User: A proline sits in a loop between helices at this site on the target, a DUF86 domain-containing protein. What would a nanobody need to bind there?

The target is: MKDDLAYIEHIKEAISKILKYTQNLTREGFEENPMVQDAVIRNIEIIGEATKNISSEMTSSYEKIPWKEMAGMRDKLIHDYMGVEIDVVWKTIELDIPDLDKLLKDIET

The starting nanobody is: DVQLVESGGGLVQPGGSLRLSCAASESISSLMILAWYRQGPGEQRELVAVIYGSGRAVYADSVKGRFTISRDNAKNMVYLLMSNLRPEDTAVYYCNRGDREPWGQGTQVTVSS

In silico complex, binder last:
């Protein structure tokens, strides 16, 4: 409850950082920038970890948010081909992060 | 950029059934959210159903028990099975990734006797 809003604020902050770090990058620019890659991956891990700590009461109240998919974001990036798949990270930035940004605005923190 | 193309609309009688299809230009297995929307004459576009990567679905109250959203990741397809159709279900139906530009052309569903 009180802790839930703190975790959601951490998720929102992580989303904002990912958007800020990548707002002027092409896919090719992202591929050539290991520092930004590491920063984005770390913030995706924050989203996943924070989501795992959100109570069932909160997740039931906001059923339209893809809580299970958010919790699994880190695992999806890491398990293929013994490393991070940059294409998957870029698709996450391009598609999922903006969708989450819109959806989470409905939760006041 | 994922392109989503709707099809399967048509004219159907009240009480009838119809299945809408949405073909994606890229693999949908990585997409967290896929949804059907509809826009009736003179109306704003409204959410009809959402399907998540896990397979969990959420429905607008007006269609619960009558519509079923599904996804087939192997075929890159999203479906909307519409049953017990009513005249108020008449609309252009759109497939989208969660209210994001660009929107497709949609597929017209008309329910009338």
């Amino acid at each position: 409850m009180k802790d839930d809003l703190a975790y959601i604020e951490h998720i929102k902050e992580a989303i904002s950082k990912i958007l800020k770090y990548t707002q002027n990058l092409t896919r090719e620019g992202f591929e050539e920038n290991p520092m930004v890659q590491d920063a984005v991956i770390r913030n995706i891990e924050i989203i996943g970890e924070a989501t795992k700590n959100i109570s069932s009461e909160m997740t039931s109240s906001y059923e339209k948010i893809p809580w299970k998919e958010m919790a699994g974001m880190r695992d999806k990036l890491i398990h293929d081909y013994m490393g991070v798949e940059i294409d998957v990270v870029w698709k996450t930035i391009e598609l999922d992060i903006p969708d989450l940004d819109k959806l989470l605005k409905d939760i006041e923190t | 950029d994922v392109q989503l193309v709707e099809s399967g609309g048509g004219l159907v009688q009240p009480g009838g059934s119809l299945r809408l299809s949405c073909a994606a230009s890229e693999s949908i297995s990585s997409l967290m959210i896929l949804a059907w929307y509809r826009q009736g004459p003179g109306e704003q576009r409204e959410l009809v159903a959402v399907i998540y990567g896990s397979g969990r679905a959420v429905y607008a109250d007006s269609v619960k028990g009558r519509f079923t959203i599904s996804r087939d990741n192997a075929k890159n397809m999203v479906y909307l099975l519409m049953s017990n159709l009513r005249p108020e279900d008449t609309a252009v139906y759109y497939c989208n990734r969660g209210d994001r530009e660009p929107w497709g052309q949609g597929t017209q569903v008309t329910v009338s006797s």

Model: The structures and outcomes here are all computed predictions, and none comes from an assay. Numbering runs sequentially along each chain, not by an antibody scheme. That proline is target P66, flanked by K64 and I65. Nearby helices offer the charged E69, D99 and K102, and the hydrophobic L95, L100 and L103. Every swap is made in the binder and judged against the current lead, initially the starting design.

User: In CDR1, M32 lies against target P66, E69, M73, D96 and L100. In CDR2, V58 touches target E63. Is M32L with V58R a gain-of-affinity pair?

Model: No, predicted affinity falls. The mutant has no reliable pose, so there are no new contacts to read, and either swap could be responsible.

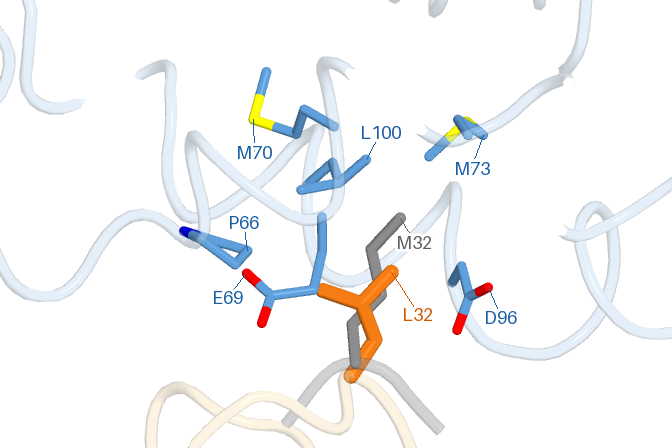
Binder M32L near target P66, E69, M73, D96 and L100, with the old side chain gray, the new one orange and target residues blue. Each close-up shows one of several predicted models, with close polar atoms joined by dashes; the text goes by what most predictions agree on, which may be fewer bonds.

User: S54 in CDR2 hydrogen-bonds to target E69. In CDR3, R97 contacts target L95, R100 contacts target P98, and both form salt bridges with target D99. Does S54N, R97N and R100H together cost any binding?

Model: Yes, a loss is predicted, and the placement becomes uncertain. Removing both arginines beside an acidic residue may hurt, though S54N could also contribute.

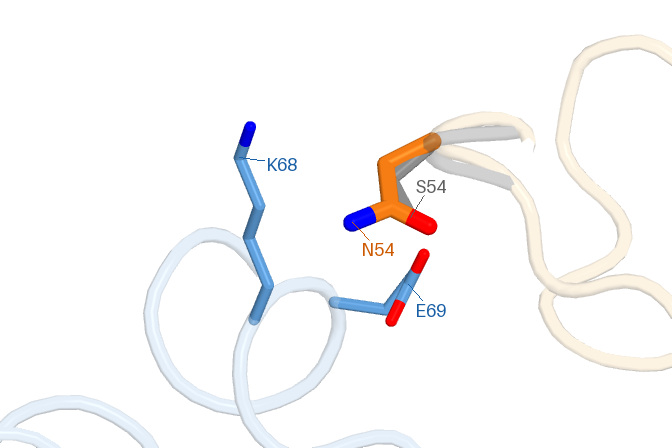
Binder S54N near target K68 and E69, laid onto the earlier design's pose.

User: The backbone of G53 hydrogen-bonds to target E69, and R56 to the backbone of target E63 and I65. Should G53S with R56K keep, gain or lose binding?

Model: It is expected to lose binding, with no dependable pose. Lysine may not reproduce arginine's spread of hydrogen bonds, or serine may crowd the glycine's place.

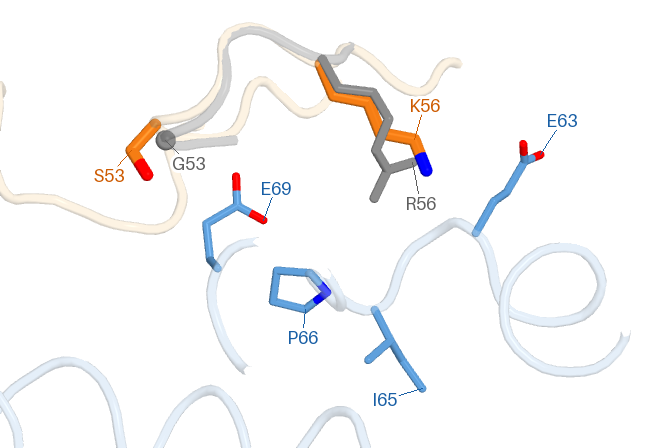
Binder R56K and G53S near target E63, I65, P66 and E69.

User: Rate G53E alone, at that backbone contact with target E69, as positive, negative or null for affinity.

Model: Negative, most likely. No clear binding mode emerges. The swap adds bulk and a negative charge beside a target glutamate, and either could be unfavorable.

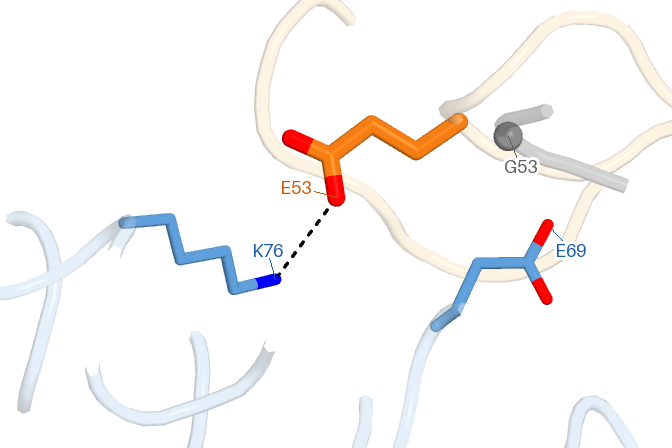
Binder G53E near target E69 and K76.

User: Suppose someone combines M32L, I33L and Y52F. M32 covers the patch around target P66 and L100, and I33 touches target P66 and L103. Y52 rests on target K64 and P66 and hydrogen-bonds to the K64 backbone. Is that an upgrade?

Model: Yes, a large predicted upgrade, and all three enter the current lead. L32 keeps target P66, D96 and L100, while L33 only grazes K64 and L103. F52 gives up the hydrogen bond but lies across target K64, I65 and P66. The ring may fit this loop better without a hydroxyl, though the credit cannot be divided from this mutant.

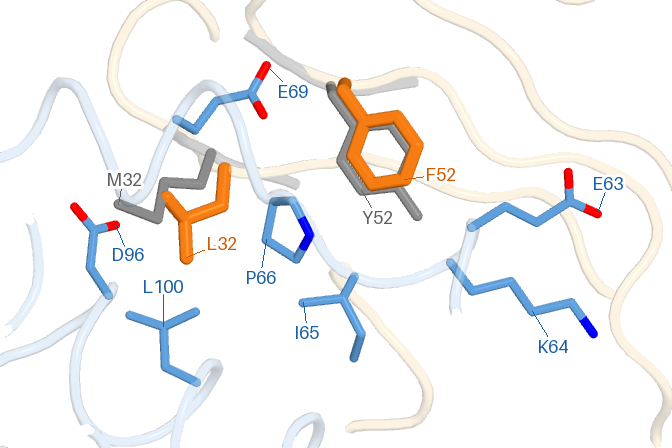
Binder M32L and Y52F near target K64, I65, P66, E69, D96 and L100.

User: With F52 lying on target K64, I65 and P66, is F52Y alone likely to strengthen binding?

Model: No, it probably weakens it greatly, and the pose is no longer trustworthy. Only a hydroxyl differs, so this background clearly favors phenylalanine. Burying that polar group may cost more than a hydrogen bond repays.

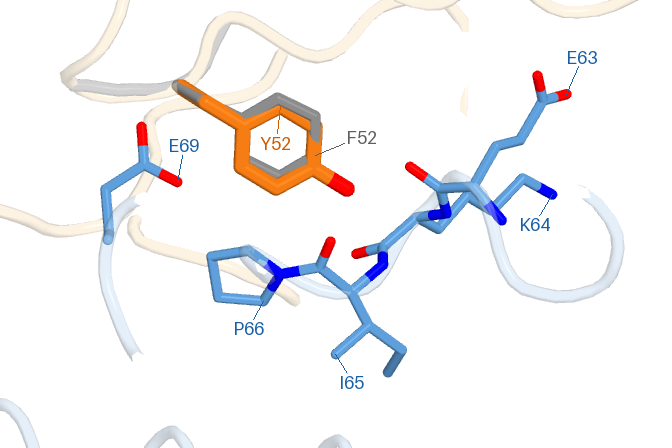
Binder F52Y near target K64, I65 and P66, laid onto the earlier design's pose.

User: S30 brushes target K76 and D96, L33 brushes target K64 and L103, and F52 covers the proline loop. Would S30L, L33F and F52L raise affinity?

Model: No, predicted affinity drops sharply, without a convincing pose. Losing the ring at 52 or adding bulk at 30 and 33 could each spoil the fit.

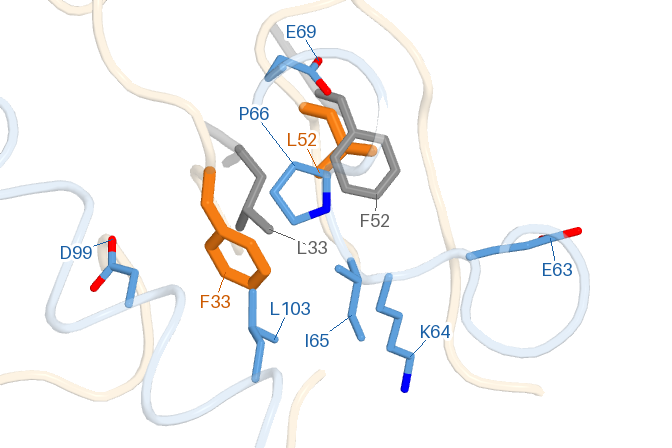
Binder F52L and L33F near target K64, I65, P66 and L103.

User: L32 contacts target P66, D96 and L100, L33 sits lightly by target L103, and G53 bonds to target E69. Is there a binding cost to L32F, L33D and G53L?

Model: Yes, a heavy one is predicted, and the binder cannot be placed reliably. Aspartate brings charge toward a hydrophobic surface while the other swaps add bulk, so several explanations are possible.

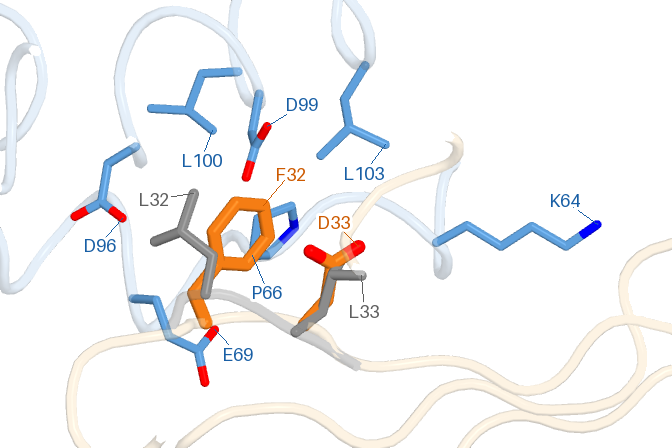
Binder L32F and L33D near target P66, D96, L100 and L103, laid onto the earlier design's pose.

User: L31 just reaches target L95, and G53 meets target E69. The binder's own D99 packs against target K102, with a salt bridge and a backbone hydrogen bond. What is expected of L31I, G53S and D99G?

Model: They are likely to lose much binding, and the pose is unresolved. G53S appears in another weaker mutant, which makes it a suspect, but it is not isolated in either.

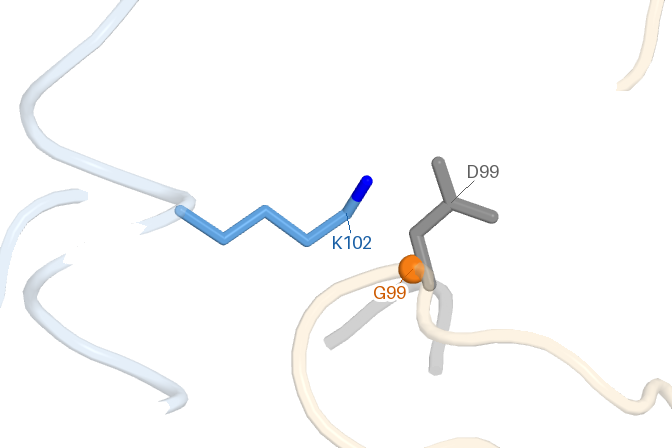
Binder D99G near target K102.

User: How would you rate L32M with D99G? L32 touches target P66, D96 and L100, and binder D99 pairs with target K102.

Model: Positive, most likely, and both join the current lead. M32 retains those contacts and adds target E69, M70 and M73. G99 hardly touches K102, but binder V2 now meets target L95, L33 meets P66, and R97 packs against target D99. Methionine's flexible reach may fill the patch better, or glycine may let CDR3 settle. Either way, the salt bridge to K102 looks dispensable.

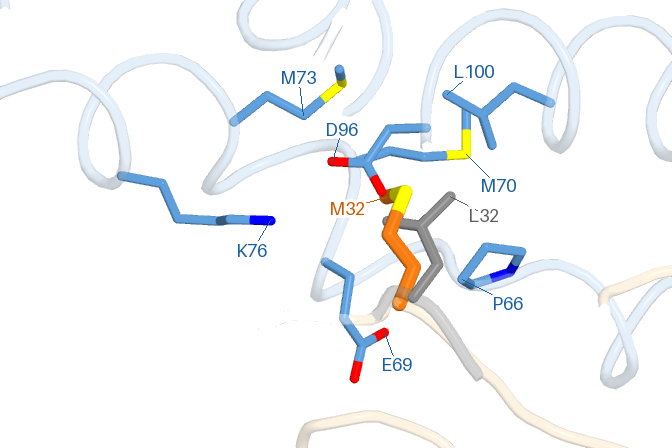
Binder L32M near target P66, E69, M70, M73, D96 and L100.

User: L33 now rests on target P66, while G98 in CDR3 skims target K102 and L103. Would L33N with G98N be an upgrade?

Model: No, a steep predicted downgrade, with no credible pose. Both swaps put polar amides near nonpolar side chains, where they may lack hydrogen-bond partners.

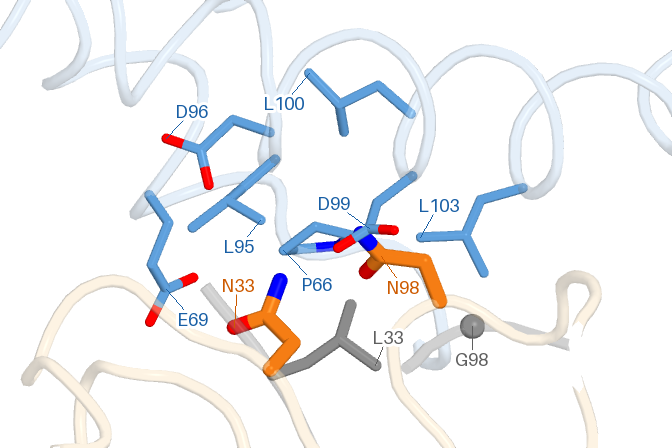
Binder G98N and L33N near target P66, L100 and L103, laid onto the earlier design's pose.

User: M32 fills the patch between target P66 and L100, G98 is near target L103, and R100 contacts target P98, D99 and K102. Are M32L, G98Y and R100G likely to strengthen binding?

Model: No, they probably weaken it severely, leaving the arrangement uncertain. Leucine at 32 is tolerated in an earlier lead, so tyrosine's bulk or the change at 100 seems the likelier cause.

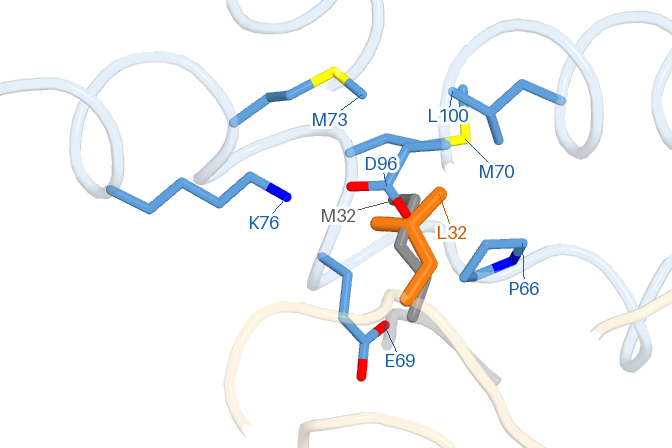
Binder M32L near target P66, E69, M70, M73 and L100.

User: F52 lies on target K64, I65 and P66, and R97 forms a salt bridge with target D99. Is F52L with R97I a gain in affinity?

Model: No, a large reduction is predicted, and no pose is well supported. An aromatic contact and a charge pair go at once, and either loss could matter.

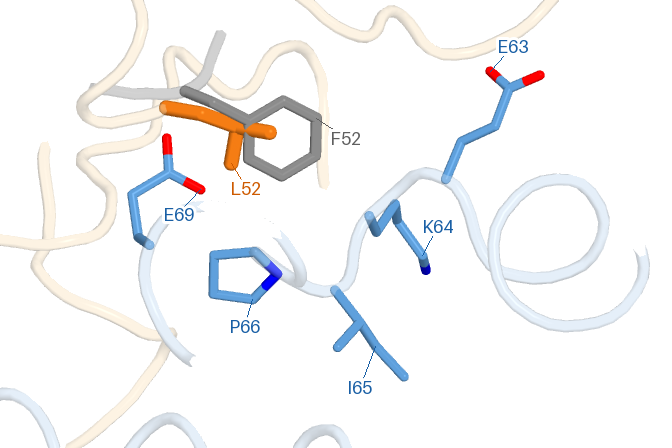
Binder F52L near target K64, I65 and P66.

User: L31 is at the edge of target L95, and G53 has its backbone bond to target E69. Do L31R and G53R cost any binding?

Model: Yes, a great deal in the model. R31 packs on L95, and R53 keeps the bond and packs on E69, but its positive charge comes close to target K76. Binder S30 loses its backbone bond to K76, V2 leaves L95, and R97 stops packing against target D99. Repulsion may shift the binder, although the two swaps are not separated.

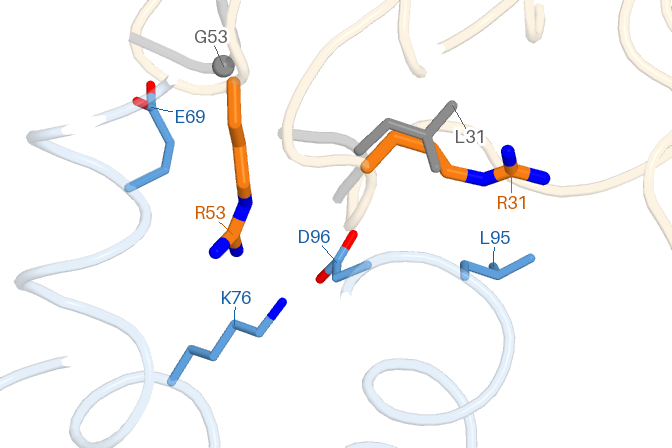
Binder G53R and L31R near target E69, K76 and L95.

User: R100 packs against target P98, D99 and K102, with a salt bridge to that aspartate. Should R100T keep, gain or lose binding?

Model: It is likely to keep it at about the same level, so the current lead retains R100. T100 makes only glancing contact with target D99 and K102, while R97 gains packing on target L95. R97 also pairs with that aspartate, which may make a second arginine redundant.

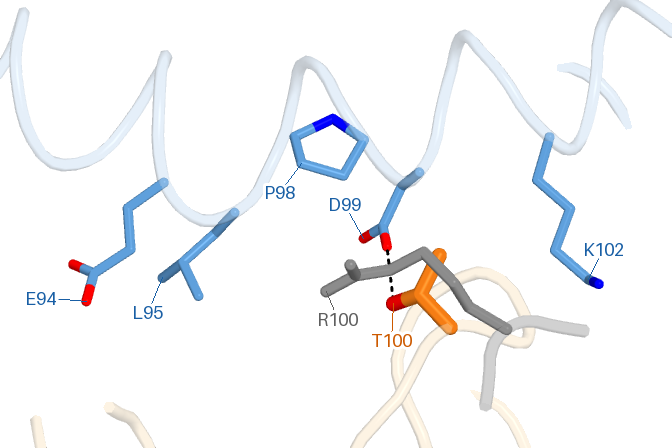
Binder R100T near target L95, P98, D99 and K102.

User: G98 makes only faint contact with target K102 and L103. How does G98A rate for affinity?

Model: Strongly positive in the prediction, and it becomes the current lead. A98 packs against target D99 and L103, and its backbone hydrogen-bonds to K102. Binder L33 shifts from target P66 to L103, and R97 gains L95. A methyl group probably fills a small gap and may steady CDR3, where the larger asparagine and tyrosine might not fit.

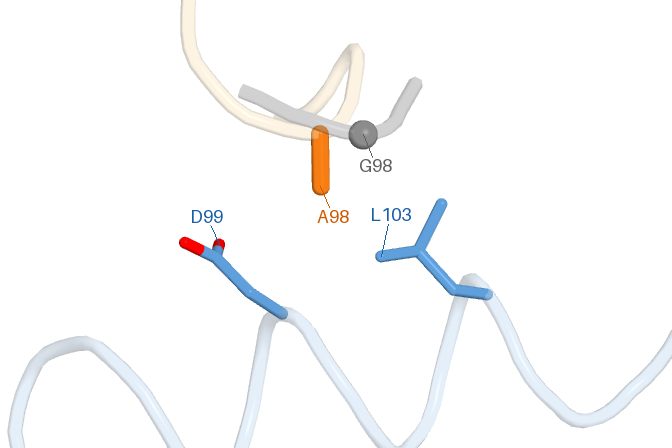
Binder G98A near target D99 and L103.

User: Suppose we take M32G, F52D and A98S. M32 contacts target P66, E69, M70, D96 and L100, F52 covers the proline loop, and A98 meets target D99, K102 and L103. Is that an upgrade?

Model: No, a major downgrade is expected, with no secure placement. Three nonpolar contacts are removed or made polar together, which plausibly leaves too little to hold the interface.

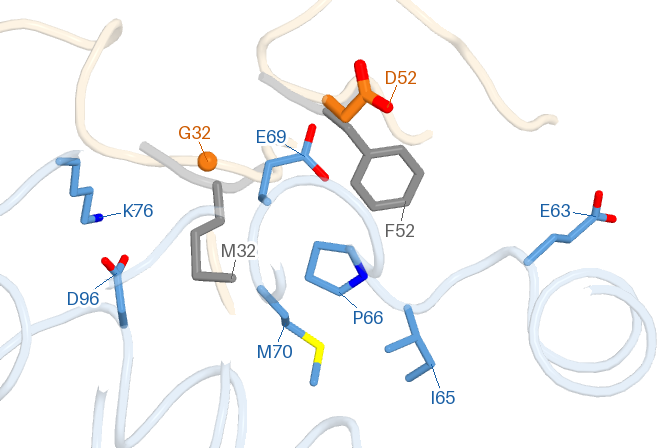
Binder M32G and F52D near target I65, P66, E69 and M70, laid onto the earlier design's pose.

User: Both M32 and G53 contact target E69, the methionine as part of its broad patch. Is M32G with G53P likely to strengthen binding?

Model: No, it probably weakens it greatly, and the pose is indeterminate. Glycine would empty the patch, and proline has no backbone NH to donate to E69. Either might suffice.

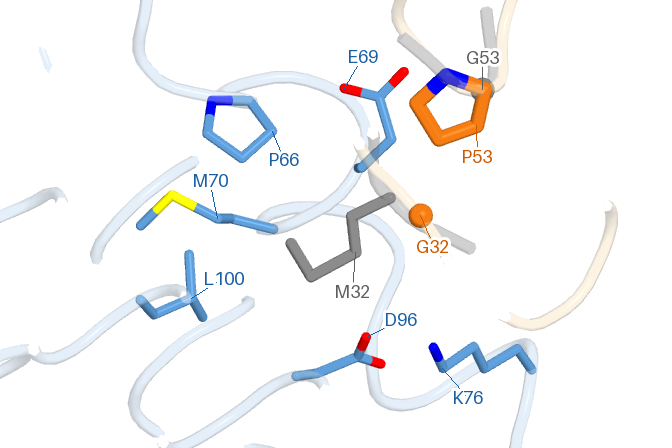
Binder M32G and G53P near target P66, E69, M70 and L100, laid onto the earlier design's pose.

User: F52 spans target K64, I65 and P66. Is F52L by itself a gain-of-affinity swap?

Model: No, it reduces predicted affinity, so F52 stays. L52 holds only P66. Binder R56 gains a salt bridge to target E63 but loses its bond to the I65 backbone, and R97 loses target L95. Leucine seems too small to cover the loop as the flat ring does.

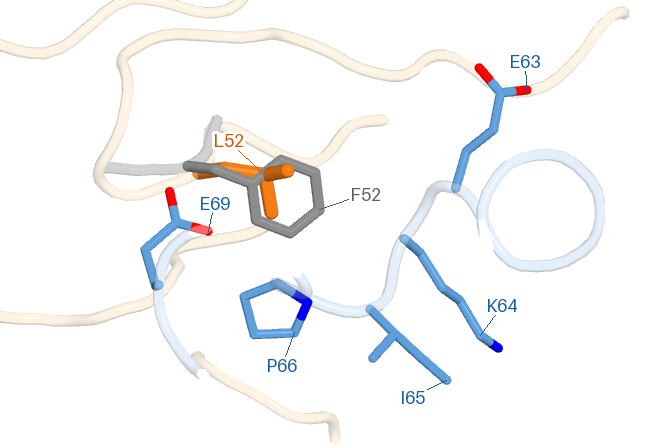
Binder F52L near target E63, K64, I65 and P66.

User: Which design is best overall, and what does this target want?

Model: The best carries I33L, Y52F, G98A and D99G, with methionine restored at 32. Its modelled interface is confident, and its predicted binding is far better than the start's.

Its sequence is: DVQLVESGGGLVQPGGSLRLSCAASESISSLMLLAWYRQGPGEQRELVAVIFGSGRAVYADSVKGRFTISRDNAKNMVYLLMSNLRPEDTAVYYCNRAGREPWGQGTQVTVSS

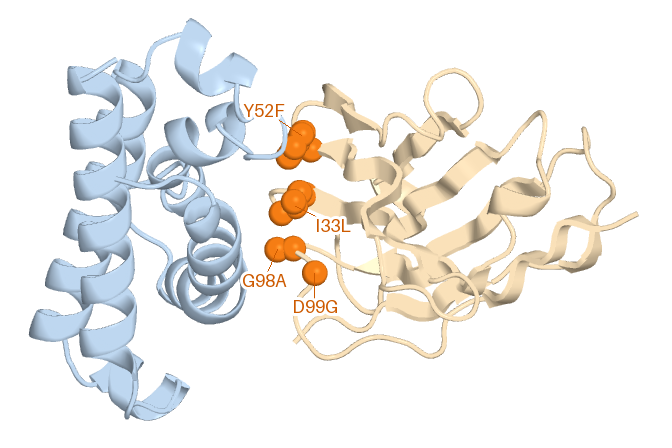
The whole final complex, with the target pale blue, the binder pale orange and side chains that differ from the start as orange spheres.

The predictions favor nonpolar packing around target P66 and L103. The clearest preferences, from single swaps, are phenylalanine over tyrosine or leucine at binder 52, and alanine over glycine at 98. Methionine at 32, reaching target M70 and L100, and leucine at 33, against L103, also suit the site, though their support comes from combined swaps.

Around that core, the favored design keeps binder G53 and S54 bonded to target E69, R56 on the loop backbone, and R97 paired with target D99. Binder 99 can do without its charge, and 100 accepts threonine. The predictions argue against replacing G53, since every mutant that does so fares worse. More tentatively, they disfavor removing R97, emptying position 32, or putting polar groups at 33, 52 or 98.